User: The target is a bacterial DUF1653 domain-containing protein, with this sequence: MNKDLTTTPSITSGRYRHYKGSDYEVFGLVRHSETEEWLVHYRTLYGDFSHWVRPYAMFTEEVVIDGVAQPRFALINDEAVIINDQ

The starting minibinder has 86 residues: SNPFDATLLSRVGDTITVEVTDKNGKTYTATVIFPEEDANEAVAATVDGVTINFLREDGKLLVFMDEPNEDEDDDPGIIKVQELEL

Backbone model:
């Protein structure tokens, strides 16, 4: 409930690369009915292609690997819509 | 992999009933009133002390339980979701 009225989360739908190298398809944001938290809905592009949600903050955060800050999930930019690394 | 599963049992008007099977093989039957005009909101049902969440996205129903993954950072996700056609 402590959301700022002027803060609206956004996320670009499309393909993302996790910092460990696996790829995901992001569909958008959904709102959790009980916590009122924004969740990112995505699926794996490997294995069983399962669907997942996780909190927006945890999806969009940065991680530090070997002293270099990078996104936990990075949008694959030259295919912000689709398909450059298929 | 997570063997969580969901099956649409009925849709009568705005009343939706699903059967959810958790990773231990236990089943839950949940019924919610979920009008199409509420598509940007989630609804929930509590069955046997377990919360089952319903979301509408692009004419589909997303169903998930609030059962977090033990390794929150790097596994496919935190909460597994089943996507059903309505």
């Amino acid at each position: 409930m402590n959301k700022d009225l002027t803060t609206t989360p956004s996320i670009t739908s499309g393909r993302y690369r996790h910092y460990k190298g696996s790829d995901y398809e992001v569909f958008g944001l959904v709102r959790h009915s009980e916590t009122e938290e924004w969740l990112v809905h995505y699926r794996t592009l490997y294995g069983d292609f399962s669907h997942w949600v996780r909190p927006y903050a945890m999806f969009t955060e940065e991680v530090v690997i070997d002293g270099v800050a990078q996104p936990r999930f990075a949008l694959i930019n030259d295919e912000a819509v689709i398909i450059n690394d298929q | 992999s997570n063997p969580f599963d969901a099956t649409l049992l009925s849709r009568v008007g705005d009343t939706i009933t699903v059967e959810v099977t958790d990773k231990n093989g236990k089943t839950y039957t949940a019924t919610v009133i979920f009008p199409e005009e509420d598509a940007n909101e989630a609804v929930a049902a509590t069955v046997d002390g377990v919360t089952i969440n319903f979301l509408r996205e692009d004419g589909k129903l997303l169903v998930f339980m609030d059962e977090p993954n033990e390794d929150e950072d790097d596994d496919p996700g935190i909460i597994k979701v089943q996507e059903l056609e309505l």

What site does it occupy?

Advisor: It lies mostly against target strands and their adjoining loops. Binder strands cover target V30, H32, L39 and H41, while a long binder loop reaches target R72 and pairs with the backbone of target H51 and V53. All structures and outcomes here are computed predictions, without experimental confirmation.

User: What does D66F do in the binder?

Advisor: It is predicted to bind far worse. Loop residue D66 hydrogen-bonds to target H32, which a phenylalanine side chain cannot do in the same way. The candidate has no reliable placement, so blaming that bond is an inference.

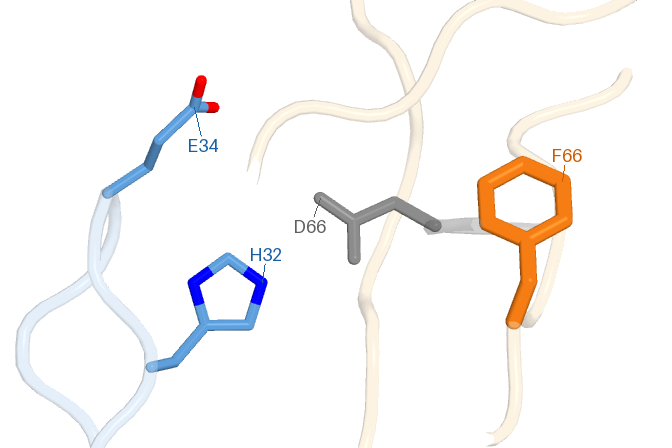
D66F overlaid on the earlier pose near target H32 and E34, with the old side chain gray, the new one orange and target residues blue. Here and below, any dashes link polar atoms that lie close in one sampled model; the description keeps to bonds found in a majority of the models.

User: How about D74E?

Advisor: This ranks worse. Binder D74 forms a salt bridge from the loop to target R72. Glutamate keeps the charge but adds a carbon, so reach may matter, although the new contacts are uncertain.

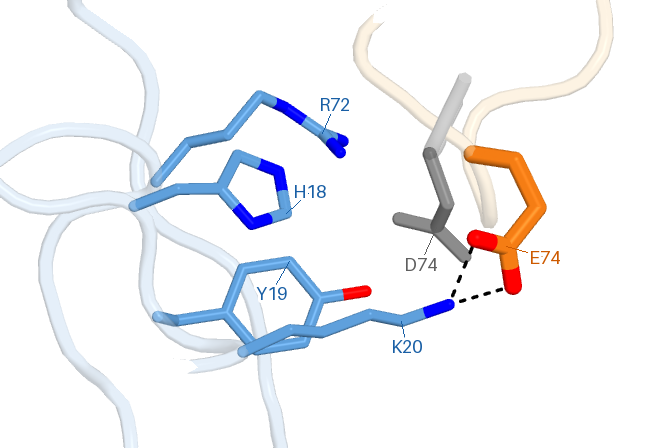
D74E with target H18, Y19, K20 and R72.

User: And G77F?

Advisor: The replacement is predicted to be damaging. This loop glycine only grazes target Y42, W52 and R54, and phenylalanine yields no dependable pose. A ring might crowd the site or restrict a bend that glycine allows.

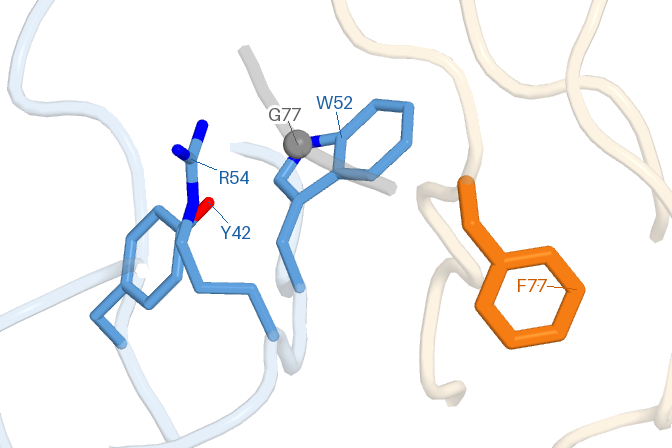
G77F overlaid on the earlier pose, with target Y42, W52 and R54.

User: What happens with D66W?

Advisor: It ranks worse than the parent sequence. A bulky indole replaces the small carboxylate bonded to target H32, and the binding arrangement becomes unclear. As with phenylalanine, an aromatic group seems a poor substitute for that polar contact.

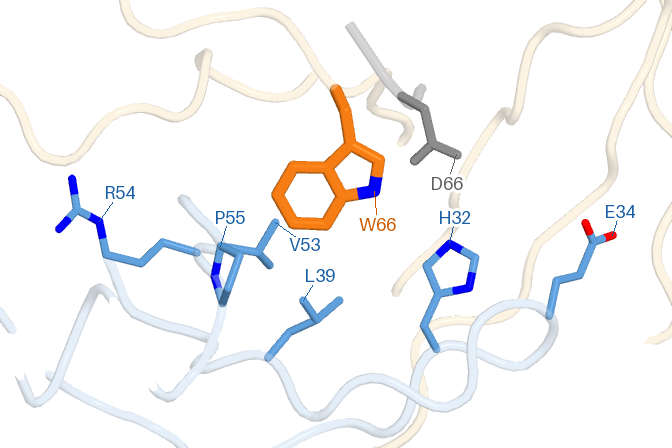
D66W with target H32, E34, L39, V53, R54 and P55.

User: How does G77W fare?

Advisor: It is predicted to bind worse. Glycine's light contact with target Y42, W52 and R54 gives way to an uncertain pose. Both aromatic replacements suggest limited room or a need for backbone flexibility.

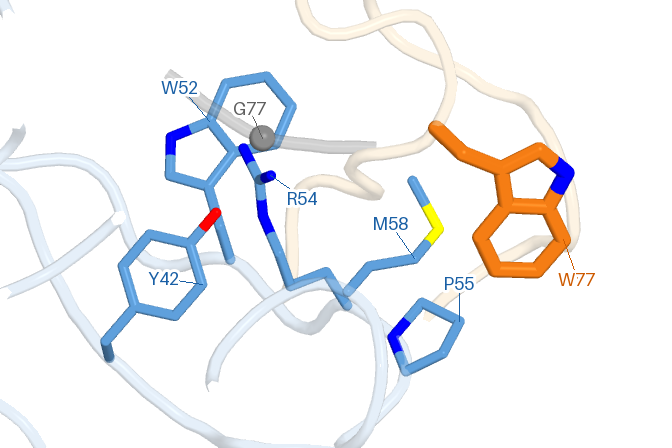
G77W overlaid on the earlier pose, with target Y42, W52, R54, P55 and M58.

User: What about V43L/D66E?

Advisor: The pair ranks worse. In the parent sequence, strand residue V43 brushes target S33 and D66 bonds to target H32. Both replacements lengthen a side chain while keeping its character, but the candidate cannot be placed reliably and neither can be blamed alone.

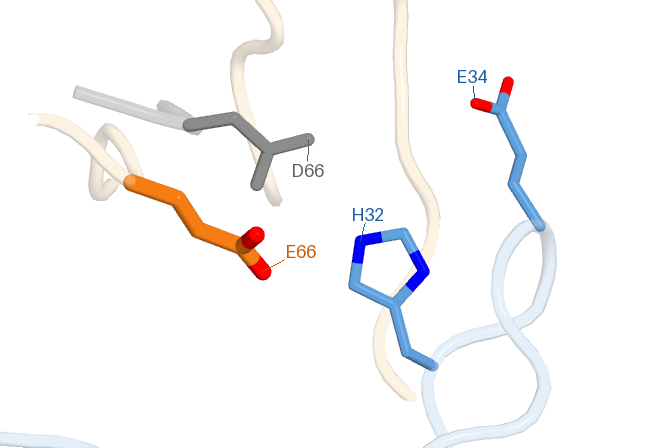
D66E with target H32 and E34.

User: What is the effect of K80I?

Advisor: It is predicted to be damaging. Binder K80 rests against target W52, and isoleucine's contacts are unresolved. Lysine's long, flexible chain may lie along the ring more easily than a short, branched one, and its charge could also matter.

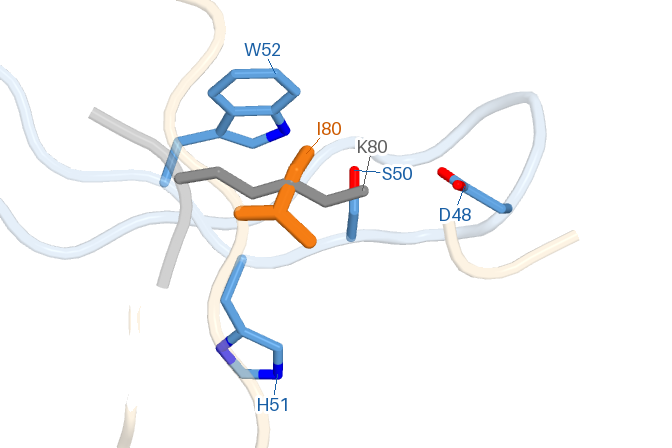
K80I with target D48, S50, H51 and W52.

User: And E57M/L62H?

Advisor: This is predicted to be tolerated, ranking about the same. Binder M57 trades glutamate's hydrogen bond to target H41 for packing against target F27 and H41. On the next binder strand, H62 touches target H41 as leucine does, and elsewhere binder D75 gains contact with target H18. Gains and losses may cancel, and the parent sequence stays unchanged.

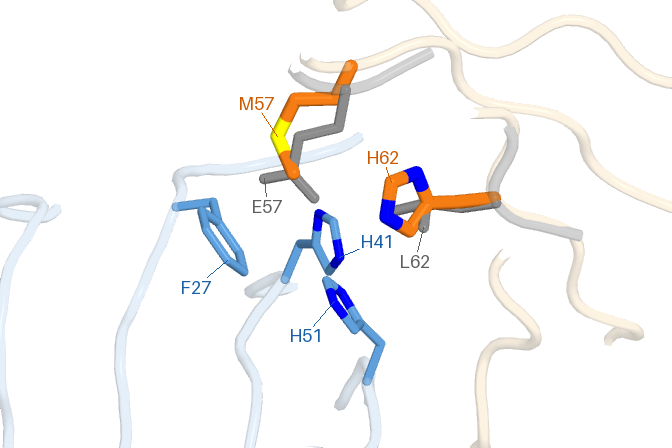
E57M/L62H with target F27, H41 and H51, the old binder overlaid on the new pose.

User: How does D66N compare?

Advisor: It ranks worse, with no trustworthy pose. Asparagine is about the size of aspartate and can still hydrogen-bond, so the negative charge may matter near target H32 in this parent sequence.

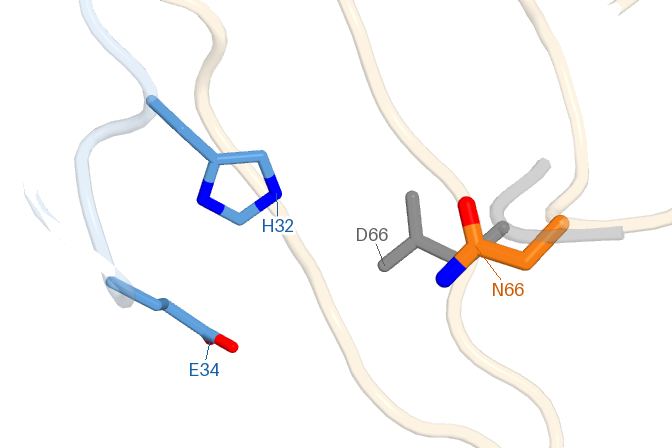
D66N with target H32 and E34.

User: What does I79Y do?

Advisor: It is predicted to bind better and becomes the parent sequence. Like isoleucine, tyrosine lies against target V53 and shares a backbone hydrogen bond with it. Elsewhere, binder D73 meets target K20, binder I78 meets target P55, and the backbone of binder P76 bonds to target R54. The unchanged local contacts do not explain the gain, but the surrounding loop may sit better.

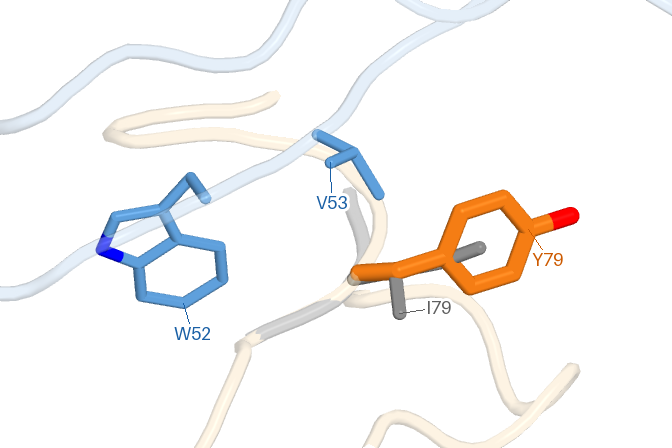
I79Y with target W52 and V53.

User: What about V81F on that background?

Advisor: The candidate ranks far worse. Binder V81 nestles against target H51, W52 and V53 while pairing with the backbone of H51. A rigid phenyl ring might disturb that pairing, though no reliable pose shows it.

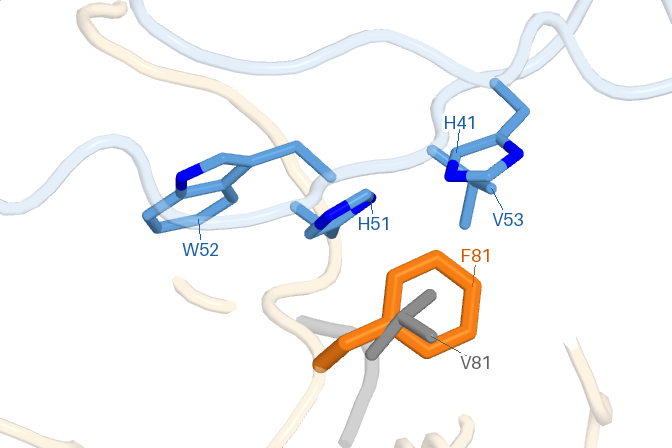
V81F with target H41, H51, W52 and V53.

User: And T51S/P76D?

Advisor: Together they are predicted to be very damaging, leaving the placement uncertain. Binder T51 only skims target E34, whereas binder P76 contacts target T44 and W52 and bonds through its backbone to target Y42 and R54. Losing proline's rigid, nonpolar ring is the likelier cause, but it is not isolated.

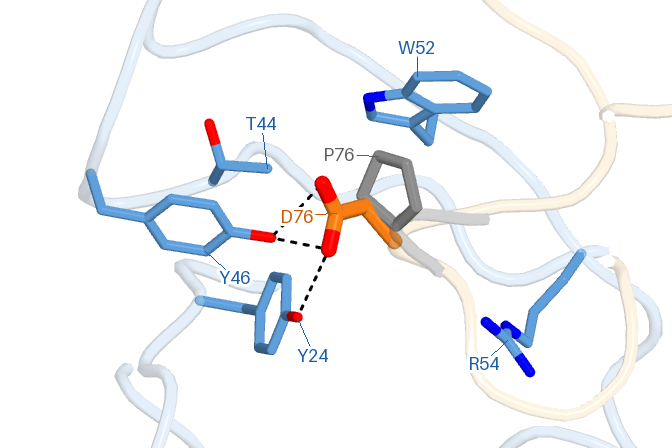
P76D with target Y24, T44, Y46, W52 and R54.

User: How does D66H rank?

Advisor: Far worse than the parent sequence. Its contacts cannot be assigned with confidence. Histidine can hydrogen-bond, but like every other replacement tried here, it lacks aspartate's combination of short reach and negative charge beside target H32.

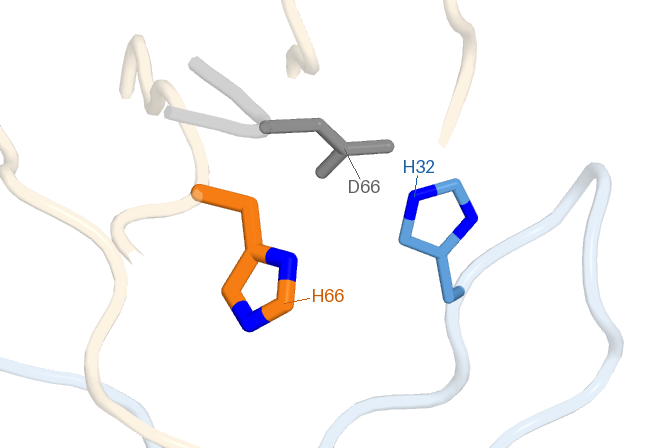
D66H overlaid on the earlier pose, with target H32.

User: What happens with F64W/V81M?

Advisor: This ranks better, and both replacements carry forward. Binder F64 touches target L39 and V53 from a strand, while W64 keeps only V53. Binder M81 retains valine's packing and backbone bond and also reaches target H41, perhaps because it is long and flexible.

Elsewhere, binder L62 gains contact with target H51, and binder D74 and D75 with target H18, while contacts to target K20, Y24 and P55 drop away. Neither replacement can take the credit alone.

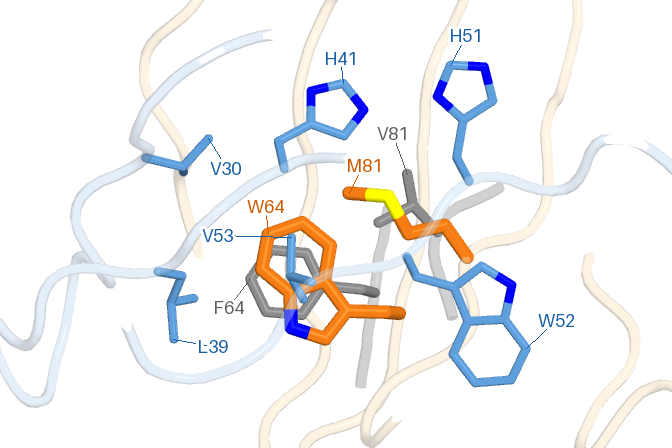
F64W/V81M with target V30, L39, H41, H51, W52 and V53.

User: What about D75S/K80F?

Advisor: It is predicted to bind far worse. Binder S75 loses aspartate's contact with target H18. Binder F80 lies against target S50 and W52 but gives up the salt bridge that lysine now makes to target D48. Binder D74 also loses hydrogen bonds to target H18 and R54. The ring's packing apparently cannot compensate, although the two replacements are not separated.

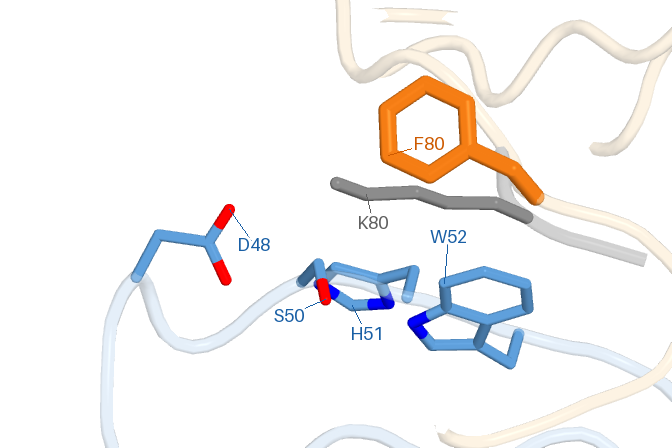
K80F with target D48, S50, H51 and W52.

User: And A44L/M81S?

Advisor: This ranks far worse and has no dependable pose. In the parent sequence, strand residue A44 touches target E34, and M81 spans target H41, H51, W52 and V53. Serine may be too small and polar for that patch, leucine may crowd target E34, or both.

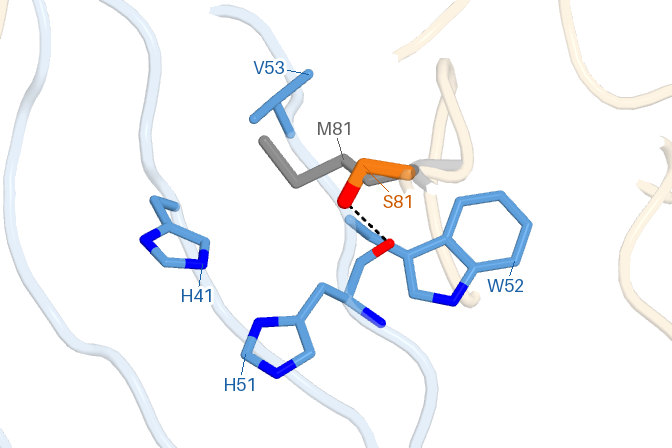
M81S with target H41, H51, W52 and V53.

User: How does L62Y/W64A fare?

Advisor: The pair is predicted to be strongly damaging. Binder Y62 keeps leucine's contact with target H51 and adds a hydrogen bond, but A64 loses tryptophan's contact with target V53. The binder shifts, with its N40 and A42 gaining backbone bonds to target R31 and S33, while its D66, N69 and D74 lose contacts to target H32, W52 and H18, respectively. Removing the large ring may undermine the original seating, though tyrosine could contribute.

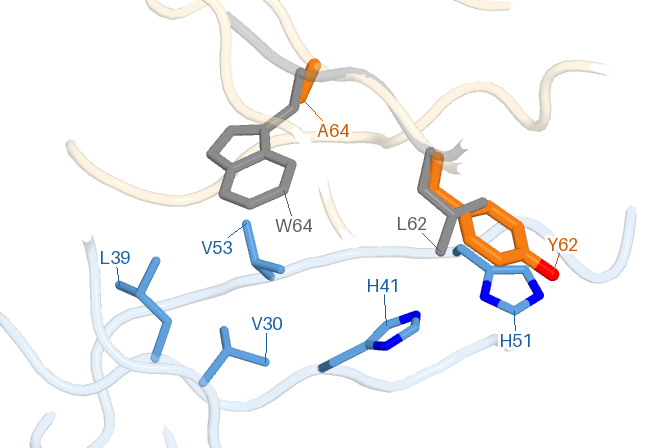
L62Y/W64A with target V30, L39, H41, H51 and V53.

User: What does E41Y do?

Advisor: It is predicted to be advantageous and joins the parent sequence. The loop glutamate has no consistent target contact, whereas tyrosine lies against target R31 and S33. Binder N40 and A42 gain backbone bonds to those residues, respectively, and A42 touches target H32. An aromatic face suits arginine's flat charged group and may steady this pairing.

Binder L62 loses contact with target H51, and binder M81 with target H41. The bond from binder D66 to target H32 goes too, so it appears dispensable in this arrangement.

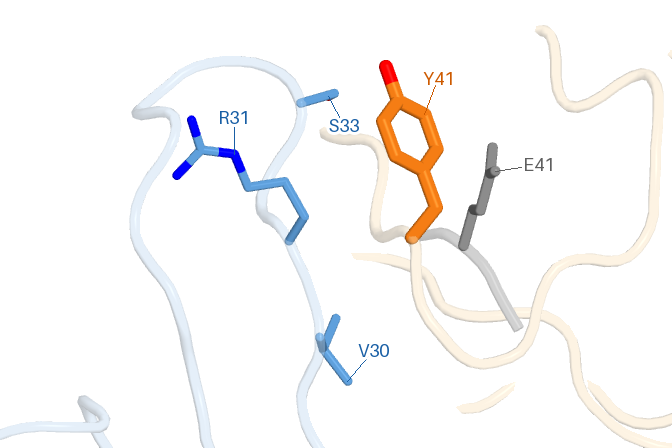
E41Y with target V30, R31 and S33.

User: And A42E?

Advisor: The candidate ranks far worse. Binder A42 pairs with the backbone of target R31 and S33. Glutamate still touches target H32 and hydrogen-bonds to S33, but that backbone pairing disappears. Binder N40, Y41 and W64 also lose contacts to target R31, S33 and L39, respectively. New contacts from binder A44 to target S33 and binder L62 to target H51 seem insufficient, suggesting that close pairing needs a small side chain here.

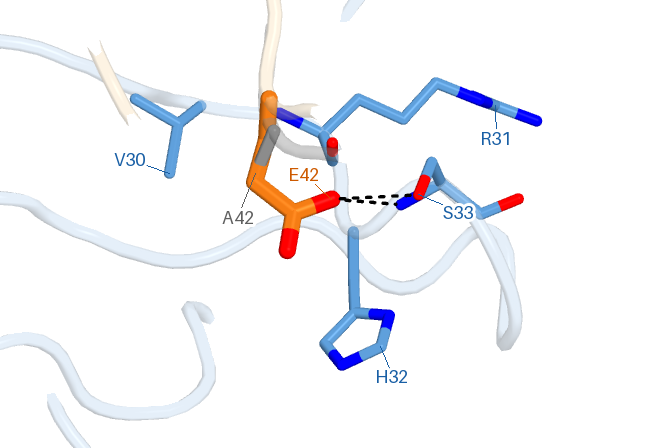
A42E with target V30, R31, H32 and S33.

User: Which candidate is best overall?

Advisor: The one carrying E41Y/F64W/I79Y/V81M ranks far better than the start and has a confidently predicted interface. Its sequence is: SNPFDATLLSRVGDTITVEVTDKNGKTYTATVIFPEEDANYAVAATVDGVTINFLREDGKLLVWMDEPNEDEDDDPGIYKMQELEL

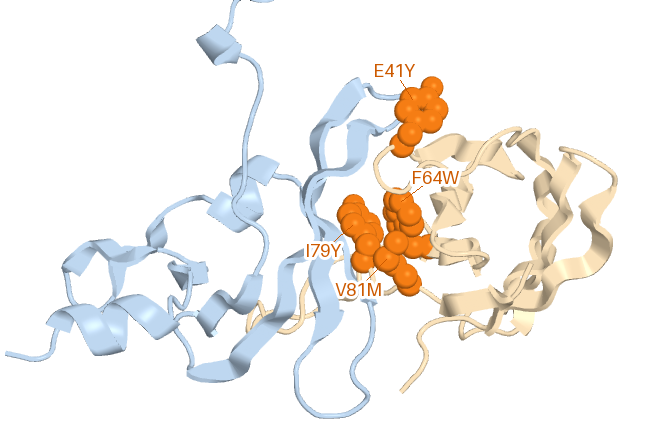
The whole final complex, with the target pale blue, the binder pale orange and side chains that differ from the start as orange spheres.

User: What does this target want from a binder?

Advisor: The predictions favor two stretches of backbone pairing, each supported by side-chain packing. Binder N40 and A42 pair with target R31 and S33, with an aromatic residue at binder position 41 and a small one at 42. Binder Y79 and M81 pair with target V53 and H51. Tyrosine is preferred to isoleucine at 79, and flexible, nonpolar M81 is favored together with bulky W64.

Along the binder loop, the predictions favor keeping a short acid at 74 for target R54 and R72, proline at 76 against target W52, glycine at 77, and lysine at 80 for target D48 and W52. Aspartate remains the safest choice at binder position 66, although its hydrogen bond is absent from the best candidate.

They disfavor large rings at binder position 77, phenylalanine at 81 and glutamate at 42 or 74. On the weaker evidence of paired replacements, they also argue against shrinking the side chains at 64 and 81.